Fitting a nanobody to a bacterial DUF4258 protein

How does one small binder cover a surface that is oily in the middle and charged around the edges? This site on a bacterial DUF4258 domain-containing protein poses that problem. A helix and nearby strands expose aromatic and aliphatic side chains, while the surrounding loops offer acids, bases and bare backbone. Covering the first kind of surface pays, but covering the second costs energy unless the binder replaces the hydrogen bonds of the water it displaces.

The target sequence is: MRVLSEVVITNPRGWAVDTYVIIFLLELKKAVASKQFAVIPREKNNAFLARCGMTPAEREELVAGLTSHDYMSGPEYDRDYPKEQDIWKFKKRFGRREIYIKLKLVTKGNGYYAKCLSFHD

The starting nanobody, 116 residues long, is: QVQLQESGGGLVQAGGSLRLSCAASGNVSSINGMGWYRQAPGKEREFVAGIAFRTTVYADSVKGRFTISRDNAKNTVYLQMNSLKPEDTAVYYCAANNLREDITYWGQGTQVTVSS

Folding the sequences together gives this model.
Amino acid sequence: MRVLSEVVITNPRGWAVDTYVIIFLLELKKAVASKQFAVIPREKNNAFLARCGMTPAEREELVAGLTSHDYMSGPEYDRDYPKEQDIWKFKKRFGRREIYIKLKLVTKGNGYYAKCLSFHD
Amino acid sequence: QVQLQESGGGLVQAGGSLRLSCAASGNVSSINGMGWYRQAPGKEREFVAGIAFRTTVYADSVKGRFTISRDNAKNTVYLQMNSLKPEDTAVYYCAANNLREDITYWGQGTQVTVSS
Repeated sequence: MRVLSEVVITNPRGWAVDTYVIIFLLELKKAVASKQFAVIPREKNNAFLARCGMTPAEREELVAGLTSHDYMSGPEYDRDYPKEQDIWKFKKRFGRREIYIKLKLVTKGNGYYAKCLSFHD
Repeated sequence: QVQLQESGGGLVQAGGSLRLSCAASGNVSSINGMGWYRQAPGKEREFVAGIAFRTTVYADSVKGRFTISRDNAKNTVYLQMNSLKPEDTAVYYCAANNLREDITYWGQGTQVTVSS
């Protein structure tokens, strides 16, 4: 595991993607813990919970428990909301299913609000 | 397209304090992190402090003396520099990282001179 301070100090161009993933997940966990989190109520997201018998509370725990090993890709431009922060994508195995998770952290005051845009197979 | 505007540099006696500001404008939602670098005459540019979200990192040489902070409403990052030493004399540069595009934006630099 690379030490965050070593990566930052030795990179005059800025921080590497893996460093940013760790920082993103740290802030995501803070947002969820402080109730600054919502899943966008899209049909696909709702239908998935019904199909797999997952409660909203279990979904929240899964999102807060993401690690850098679950990172798939991003940050990525949000074409639908071009002035909002970028999308980060994760993939998590849940039983026999693979769950695709799209997340962003948007500014709210001096803190951050976490939006889960996608949570489905 | 991000623009960075630095301010707050100047001449100060050893032991004194300065506060640098870096205001970001343009496509600010594309910025993943911001920070400060410095370059003394005849030396390479070196990292001073950085911030992404609410996570901060400092070079060992400035820990305990410098504090980086962020005001999201103003899209501005600050560097509070206390207990300044002549060795802190340098041009200080603000940087902003756009990770998606693999671009680093730089400010123009602001001179900090610490007299003994």

Numbering runs sequentially along each chain and follows no antibody scheme. Every structure here is predicted, and every verdict on binding comes from scoring those computed interfaces, with nothing measured.

At the start, the binder's CDR2 lies across the target helix, and its CDR3 reaches from target Y20 into the flanking loops. Each mutant is built on the best design so far, the incumbent, and compared with it. All substitutions are in the binder.

What does F53Y, which adds a hydroxyl to a CDR2 ring, do? Predicted affinity increases, and the mutant becomes the incumbent. The phenylalanine rests against target F24, E27, L105 and Y112, where helix meets strand. Tyrosine keeps those neighbours and also touches target I23. An aromatic ring plausibly suits this largely hydrophobic patch, but no hydrogen bond appears to explain the benefit of the hydroxyl.

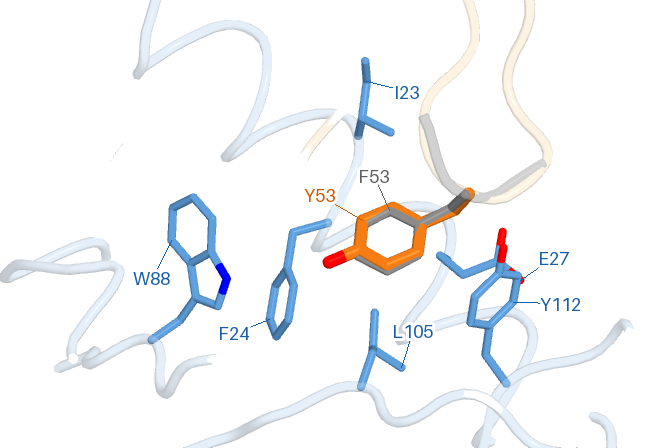
F53Y beside target I23, F24, E27, L105 and Y112, with the old side chain in gray, the new one in orange and target residues in blue. Throughout, dashed lines are the polar contacts of just the one model drawn; some don't hold up in repeat predictions, and the text doesn't count them.

How do Y53L in CDR2 and R100L in CDR3 fare together? Predicted affinity decreases sharply, and the mutant cannot be placed reliably on the target. It gives up both the ring at 53 and an arginine that lies along target P75, E76 and Y77 and forms a salt bridge with D86. Leucine supplies neither a flat face nor a charge, and either loss could be responsible.

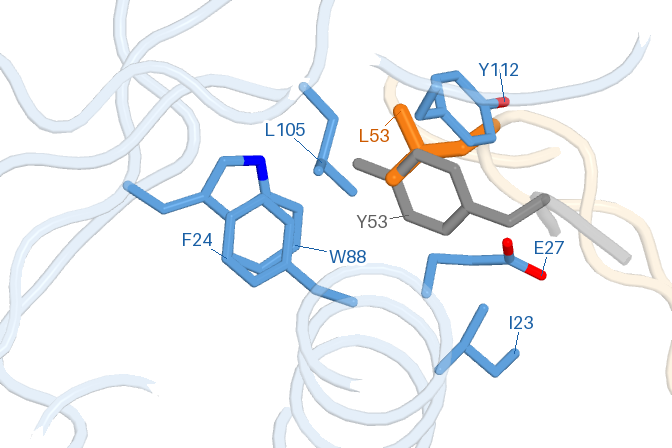
Y53L, shown with target I23, F24, E27, W88, L105 and Y112.

What about R54S in CDR2 with N97D in CDR3? The pair increases predicted affinity, and both substitutions join the incumbent. Position 54 trades its salt bridge with target E27 for a hydrogen bond made through its own backbone. D97 keeps the asparagine's hydrogen bond to target Y20, adds one to the backbone of W15, and nestles against G14 and Y20. Binder T104 gains a bond to the target's G14 backbone, though some packing elsewhere is lost. A carboxylate is a good acceptor for backbone NH groups, which may help, but this mutant cannot divide the credit.

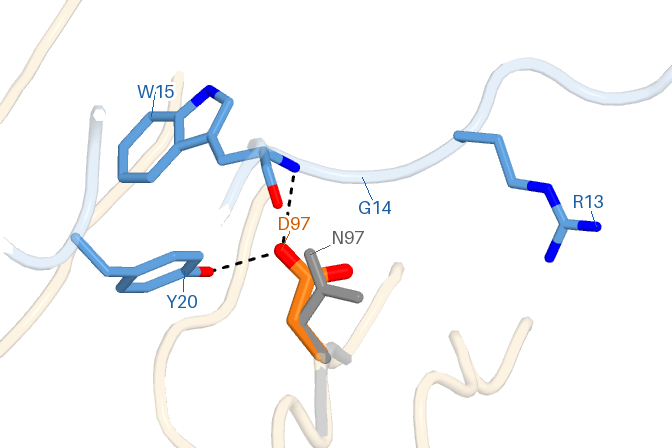
N97D among target R13, G14, W15 and Y20.

What happens with S29F in CDR1 alongside the reversal Y53F? Predicted affinity is about the same, so the incumbent stays. S29 only grazes the target loop from P82 to Q85, whereas F29 leans on K83 and E84. F53 covers the tyrosine's patch plus target I23, so that contact is not special to tyrosine. Either ring seems workable at 53, although the substitutions could be offsetting each other.

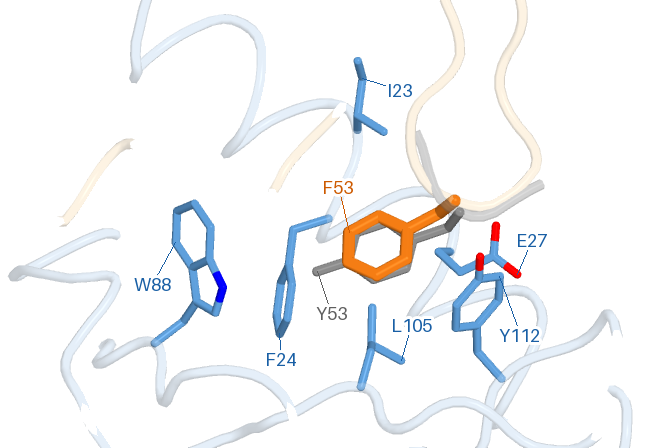
Y53F with target I23, F24, E27, W88, L105 and Y112.

Does A52I, a bulkier residue in CDR2, make a difference? Predicted affinity hardly moves, and alanine stays. Both side chains touch Y20 and I23 on the target helix, so the added carbons find no new partner. Meanwhile binder T104 shifts its backbone partner from target G14 to R13, and CDR3 loses some packing with G14 and V17.

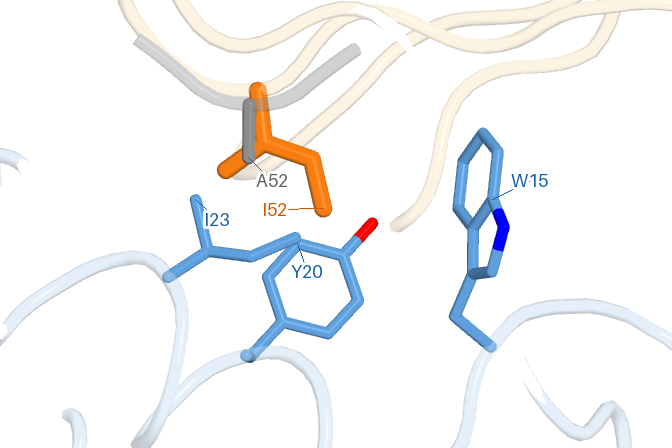
A52I next to target W15, Y20 and I23.

And N98V, in CDR3? Predicted affinity increases, and V98 is carried forward in a new incumbent. Neither asparagine nor valine makes lasting contact with the target, so the contacts do not explain the gain. Valine, branched close to the backbone, might steady the loop between D97 and L99, but that is conjecture.

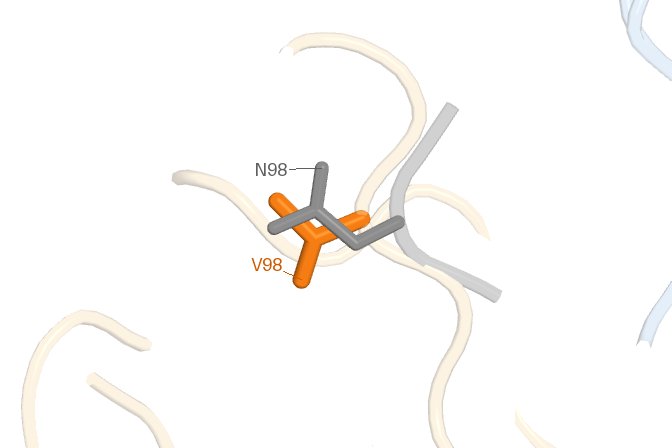
N98V, with no target residue close enough to be drawn.

What comes of giving CDR1 a side chain with G33I? The result is a decrease in predicted affinity. Glycine merely brushes target Y20, while isoleucine presses against both W15 and Y20. However, binder D97 loses its hydrogen bond to the W15 backbone and its packing with G14 and Y20. The new bulk probably crowds a more valuable set of interactions, and glycine stays.

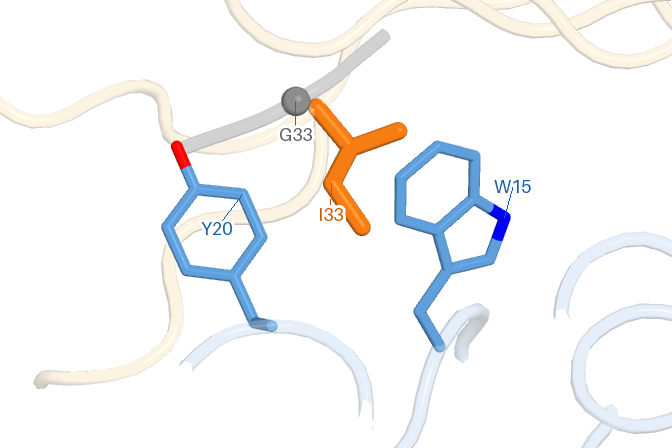
G33I beside target W15 and Y20.

How does S29N, a polar swap in CDR1, compare? Predicted affinity holds level. In the current incumbent, S29 hydrogen-bonds to the backbone of target K83. Asparagine keeps that bond and adds one to Q85, yet does not displace serine. On an exposed loop, a new hydrogen bond may be worth little more than the one to water it replaces.

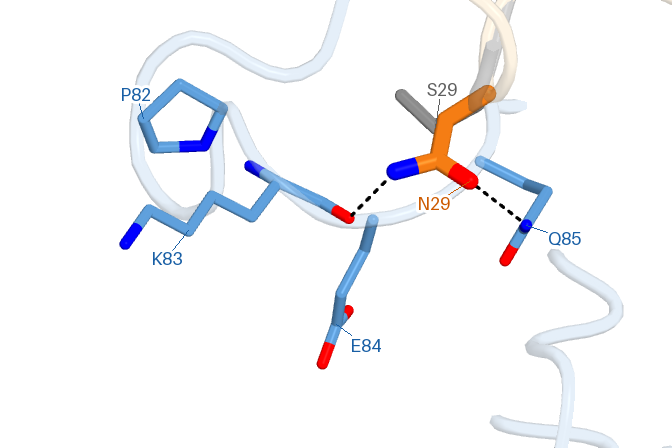
S29N near target P82, K83, E84 and Q85.

What does S29Y do at the same position? There is no appreciable change in predicted affinity, and serine remains. Tyrosine gives up the bond to the target's K83 backbone and lies against K83 and E84, much as phenylalanine does. This loop appears to accept packing and hydrogen bonding about equally.

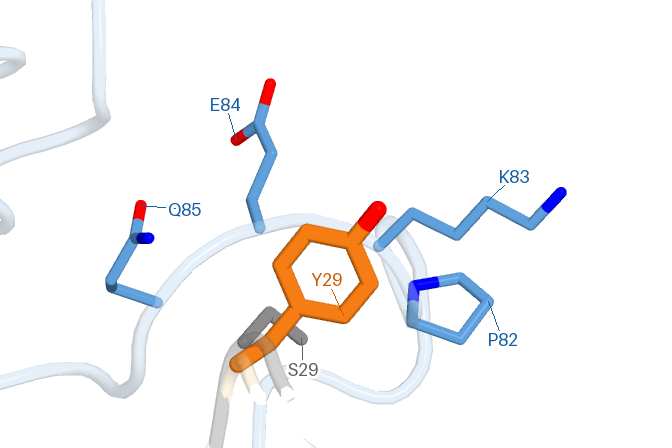
S29Y alongside the target loop from P82 to Q85.

What follows from Y53W in CDR2 plus L99R in CDR3? Predicted affinity decreases steeply. Tryptophan keeps the tyrosine's neighbours and adds target I23 and W88. Arginine abandons the leucine's hydrophobic seat among target V17, Y20, P75 and W88, forming a salt bridge with D86 and a hydrogen bond to the E84 backbone. The whole binder shifts, gaining some contacts but losing framework hydrogen bonds from R70 to target Y112 and from N72 to the G109 backbone. An oversized ring, a vacated seat or both could be the cause, and neither substitution is kept.

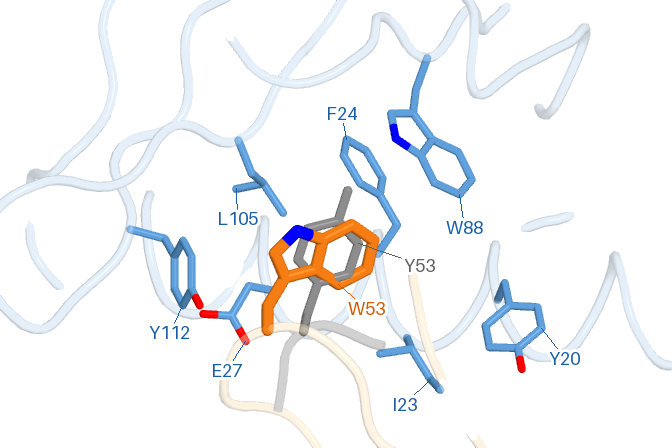
Y53W among target Y20, I23, F24, E27, W88, L105 and Y112.

Does A52S, a small polar residue in CDR2, matter? It leaves predicted affinity essentially unchanged. Serine touches target Y20 and I23 just as alanine does, and its hydroxyl finds no hydrogen bond on the target. With isoleucine also neutral, this position looks tolerant, and the incumbent keeps alanine.

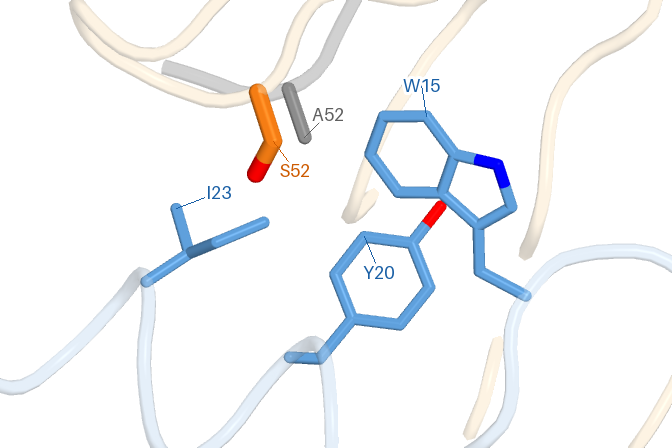
A52S with target W15, Y20 and I23.

What is the effect of lengthening a CDR2 side chain with V57L? Predicted affinity decreases, so valine stays. Both residues rest on target W15, and the only contact lost is elsewhere, between binder L99 and target V17. The longer leucine may nudge the binder out of its best fit, though the contacts offer only a thin explanation.

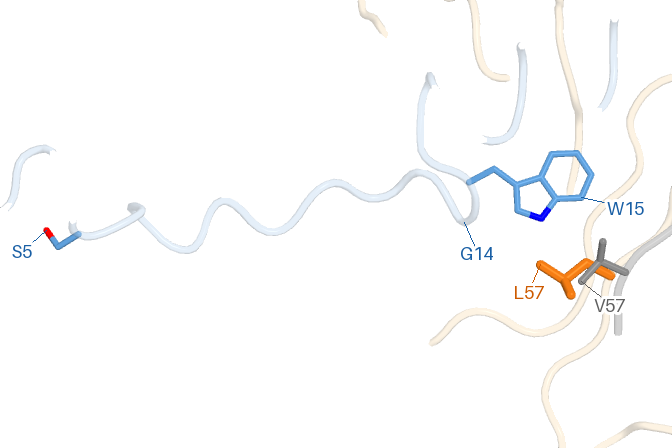
V57L near target S5, G14 and W15.

How about G33Q in CDR1 combined with R100K in CDR3? This mutant shows a decrease in predicted affinity and is set aside. Glutamine, like isoleucine, reaches target W15 and Y20, while binder F47 loses W15 and A52 loses Y20. Lysine preserves the salt bridge with target D86, but touches P75 in place of E76 and Y77. New contacts from binder S30 and V57 do not compensate. Crowding at 33 would echo G33I, so the blame cannot be pinned on lysine.

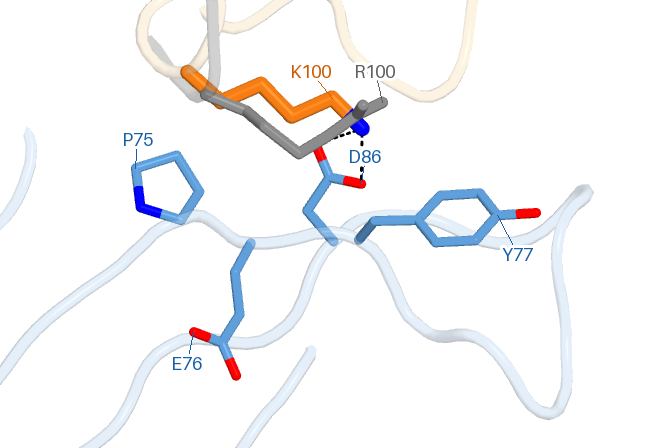
R100K beside target P75, E76, Y77 and D86.

What happens when D97N restores the original amide in CDR3? Predicted affinity decreases, and aspartate is retained. Asparagine still hydrogen-bonds to target Y20 and the W15 backbone, but no longer packs with G14. Binder D102 loses its salt bridge with target R13, and T104 slips from the G14 backbone to that of R13. Tested alone here, the carboxylate does matter, perhaps because its charge helps hold CDR3 against this arginine-bearing loop.

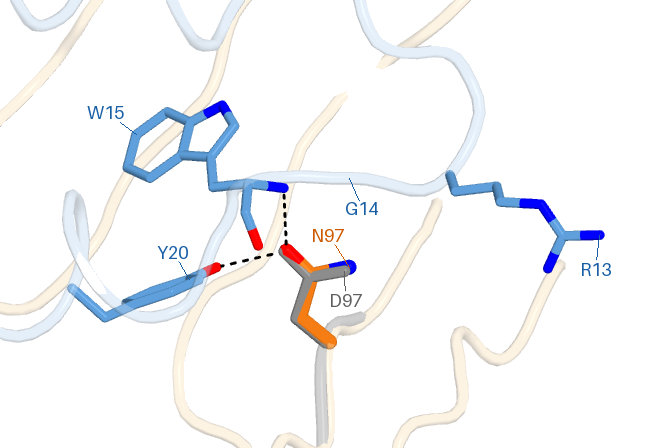
D97N with target R13, G14, W15 and Y20.

Does S29Q, a longer amide in CDR1, alter anything? Predicted affinity stays roughly where it is, and so does the incumbent. Glutamine bonds to the backbone of target P82 instead of K83, and lies along K83 and E84. The salt bridge between binder D102 and target R13 disappears here too, suggesting that its loss alone does not account for the D97N result.

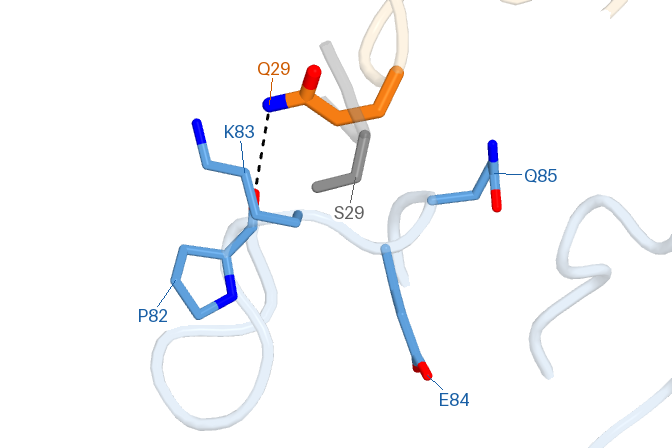
S29Q next to target P82, K83, E84 and Q85.

What does Y53K, a positive charge in CDR2, bring? A large decrease in predicted affinity follows. Lysine lies against target I23, E27, L105 and Y112, but loses F24 and forms no salt bridge with E27. Binder N72 also loses its hydrogen bond to target Y112, and CDR3 loses contacts with V17 and R13. A flexible, charged chain is probably a poor substitute for a ring on this hydrophobic patch, and tyrosine stays.

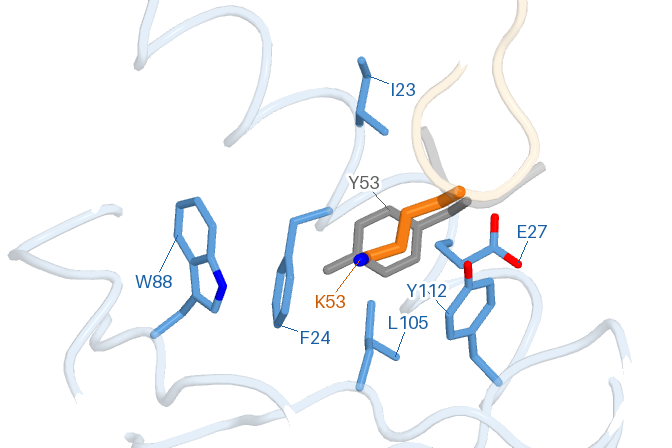
Y53K among target I23, F24, E27, W88, L105 and Y112.

How does G33D, an acid in CDR1, turn out? Predicted affinity decreases markedly, and the substitution is dropped. Aspartate pushes against target Y20 without forming a hydrogen bond, and the binder changes position. Its F47 loses target W15, A52 loses Y20, and N72 loses the G109 backbone. Every side chain tried here seems to intrude, and a charge close to the binder's own D97 may add to the cost.

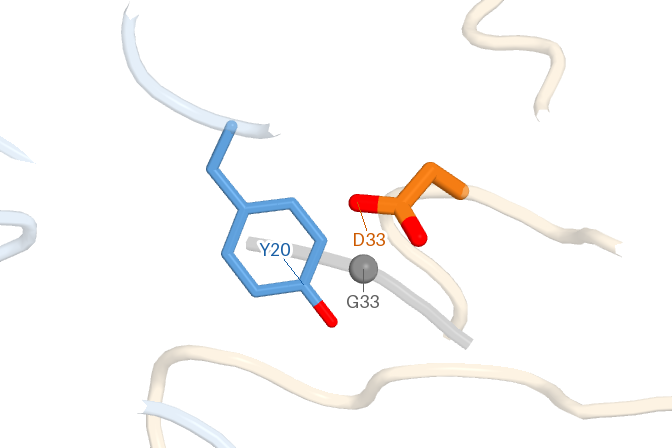
G33D beside target Y20.

The best design overall is the incumbent carrying F53Y, R54S, N97D and N98V. Its predicted affinity is far higher than the starting nanobody's, and its interface is modelled with confidence.

Its sequence is: QVQLQESGGGLVQAGGSLRLSCAASGNVSSINGMGWYRQAPGKEREFVAGIAYSTTVYADSVKGRFTISRDNAKNTVYLQMNSLKPEDTAVYYCAADVLREDITYWGQGTQVTVSS

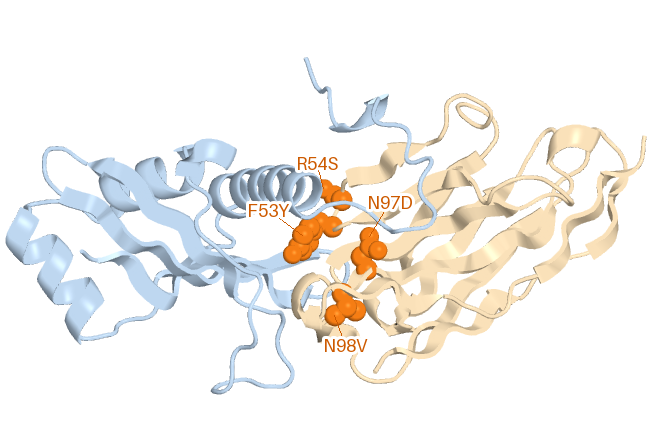
The final complex, with the target in pale blue, the binder in pale orange and the side chains that differ from the start as orange spheres.

So what does this target want? The predictions favor a tyrosine or phenylalanine ring at binder position 53, against target F24, E27, L105 and Y112. They favor aspartate at 97, bonded to target Y20 and the W15 backbone, glycine at 33, and valine at 57 against target W15. Valine at 98 also helps, without any steady contact. Serine at 54, which hydrogen-bonds to target E27 and K30 in the final model, is never tested alone.

The best model also seats binder L99 among target V17, Y20, P75 and W88, pairs binder R100 with target D86, and bonds framework R70 and N72 to target Y112. These look worth preserving, although no mutant isolates them. Binder positions 29 and 52 accept varied side chains with little predicted effect.

The predictions disfavor lysine at 53, leucine at 57, asparagine at 97 and added bulk at 33, especially an acid, as well as the pairs Y53L with R100L and Y53W with L99R. Around target W15 and Y20, they favor leaving room for the existing fit over adding contacts.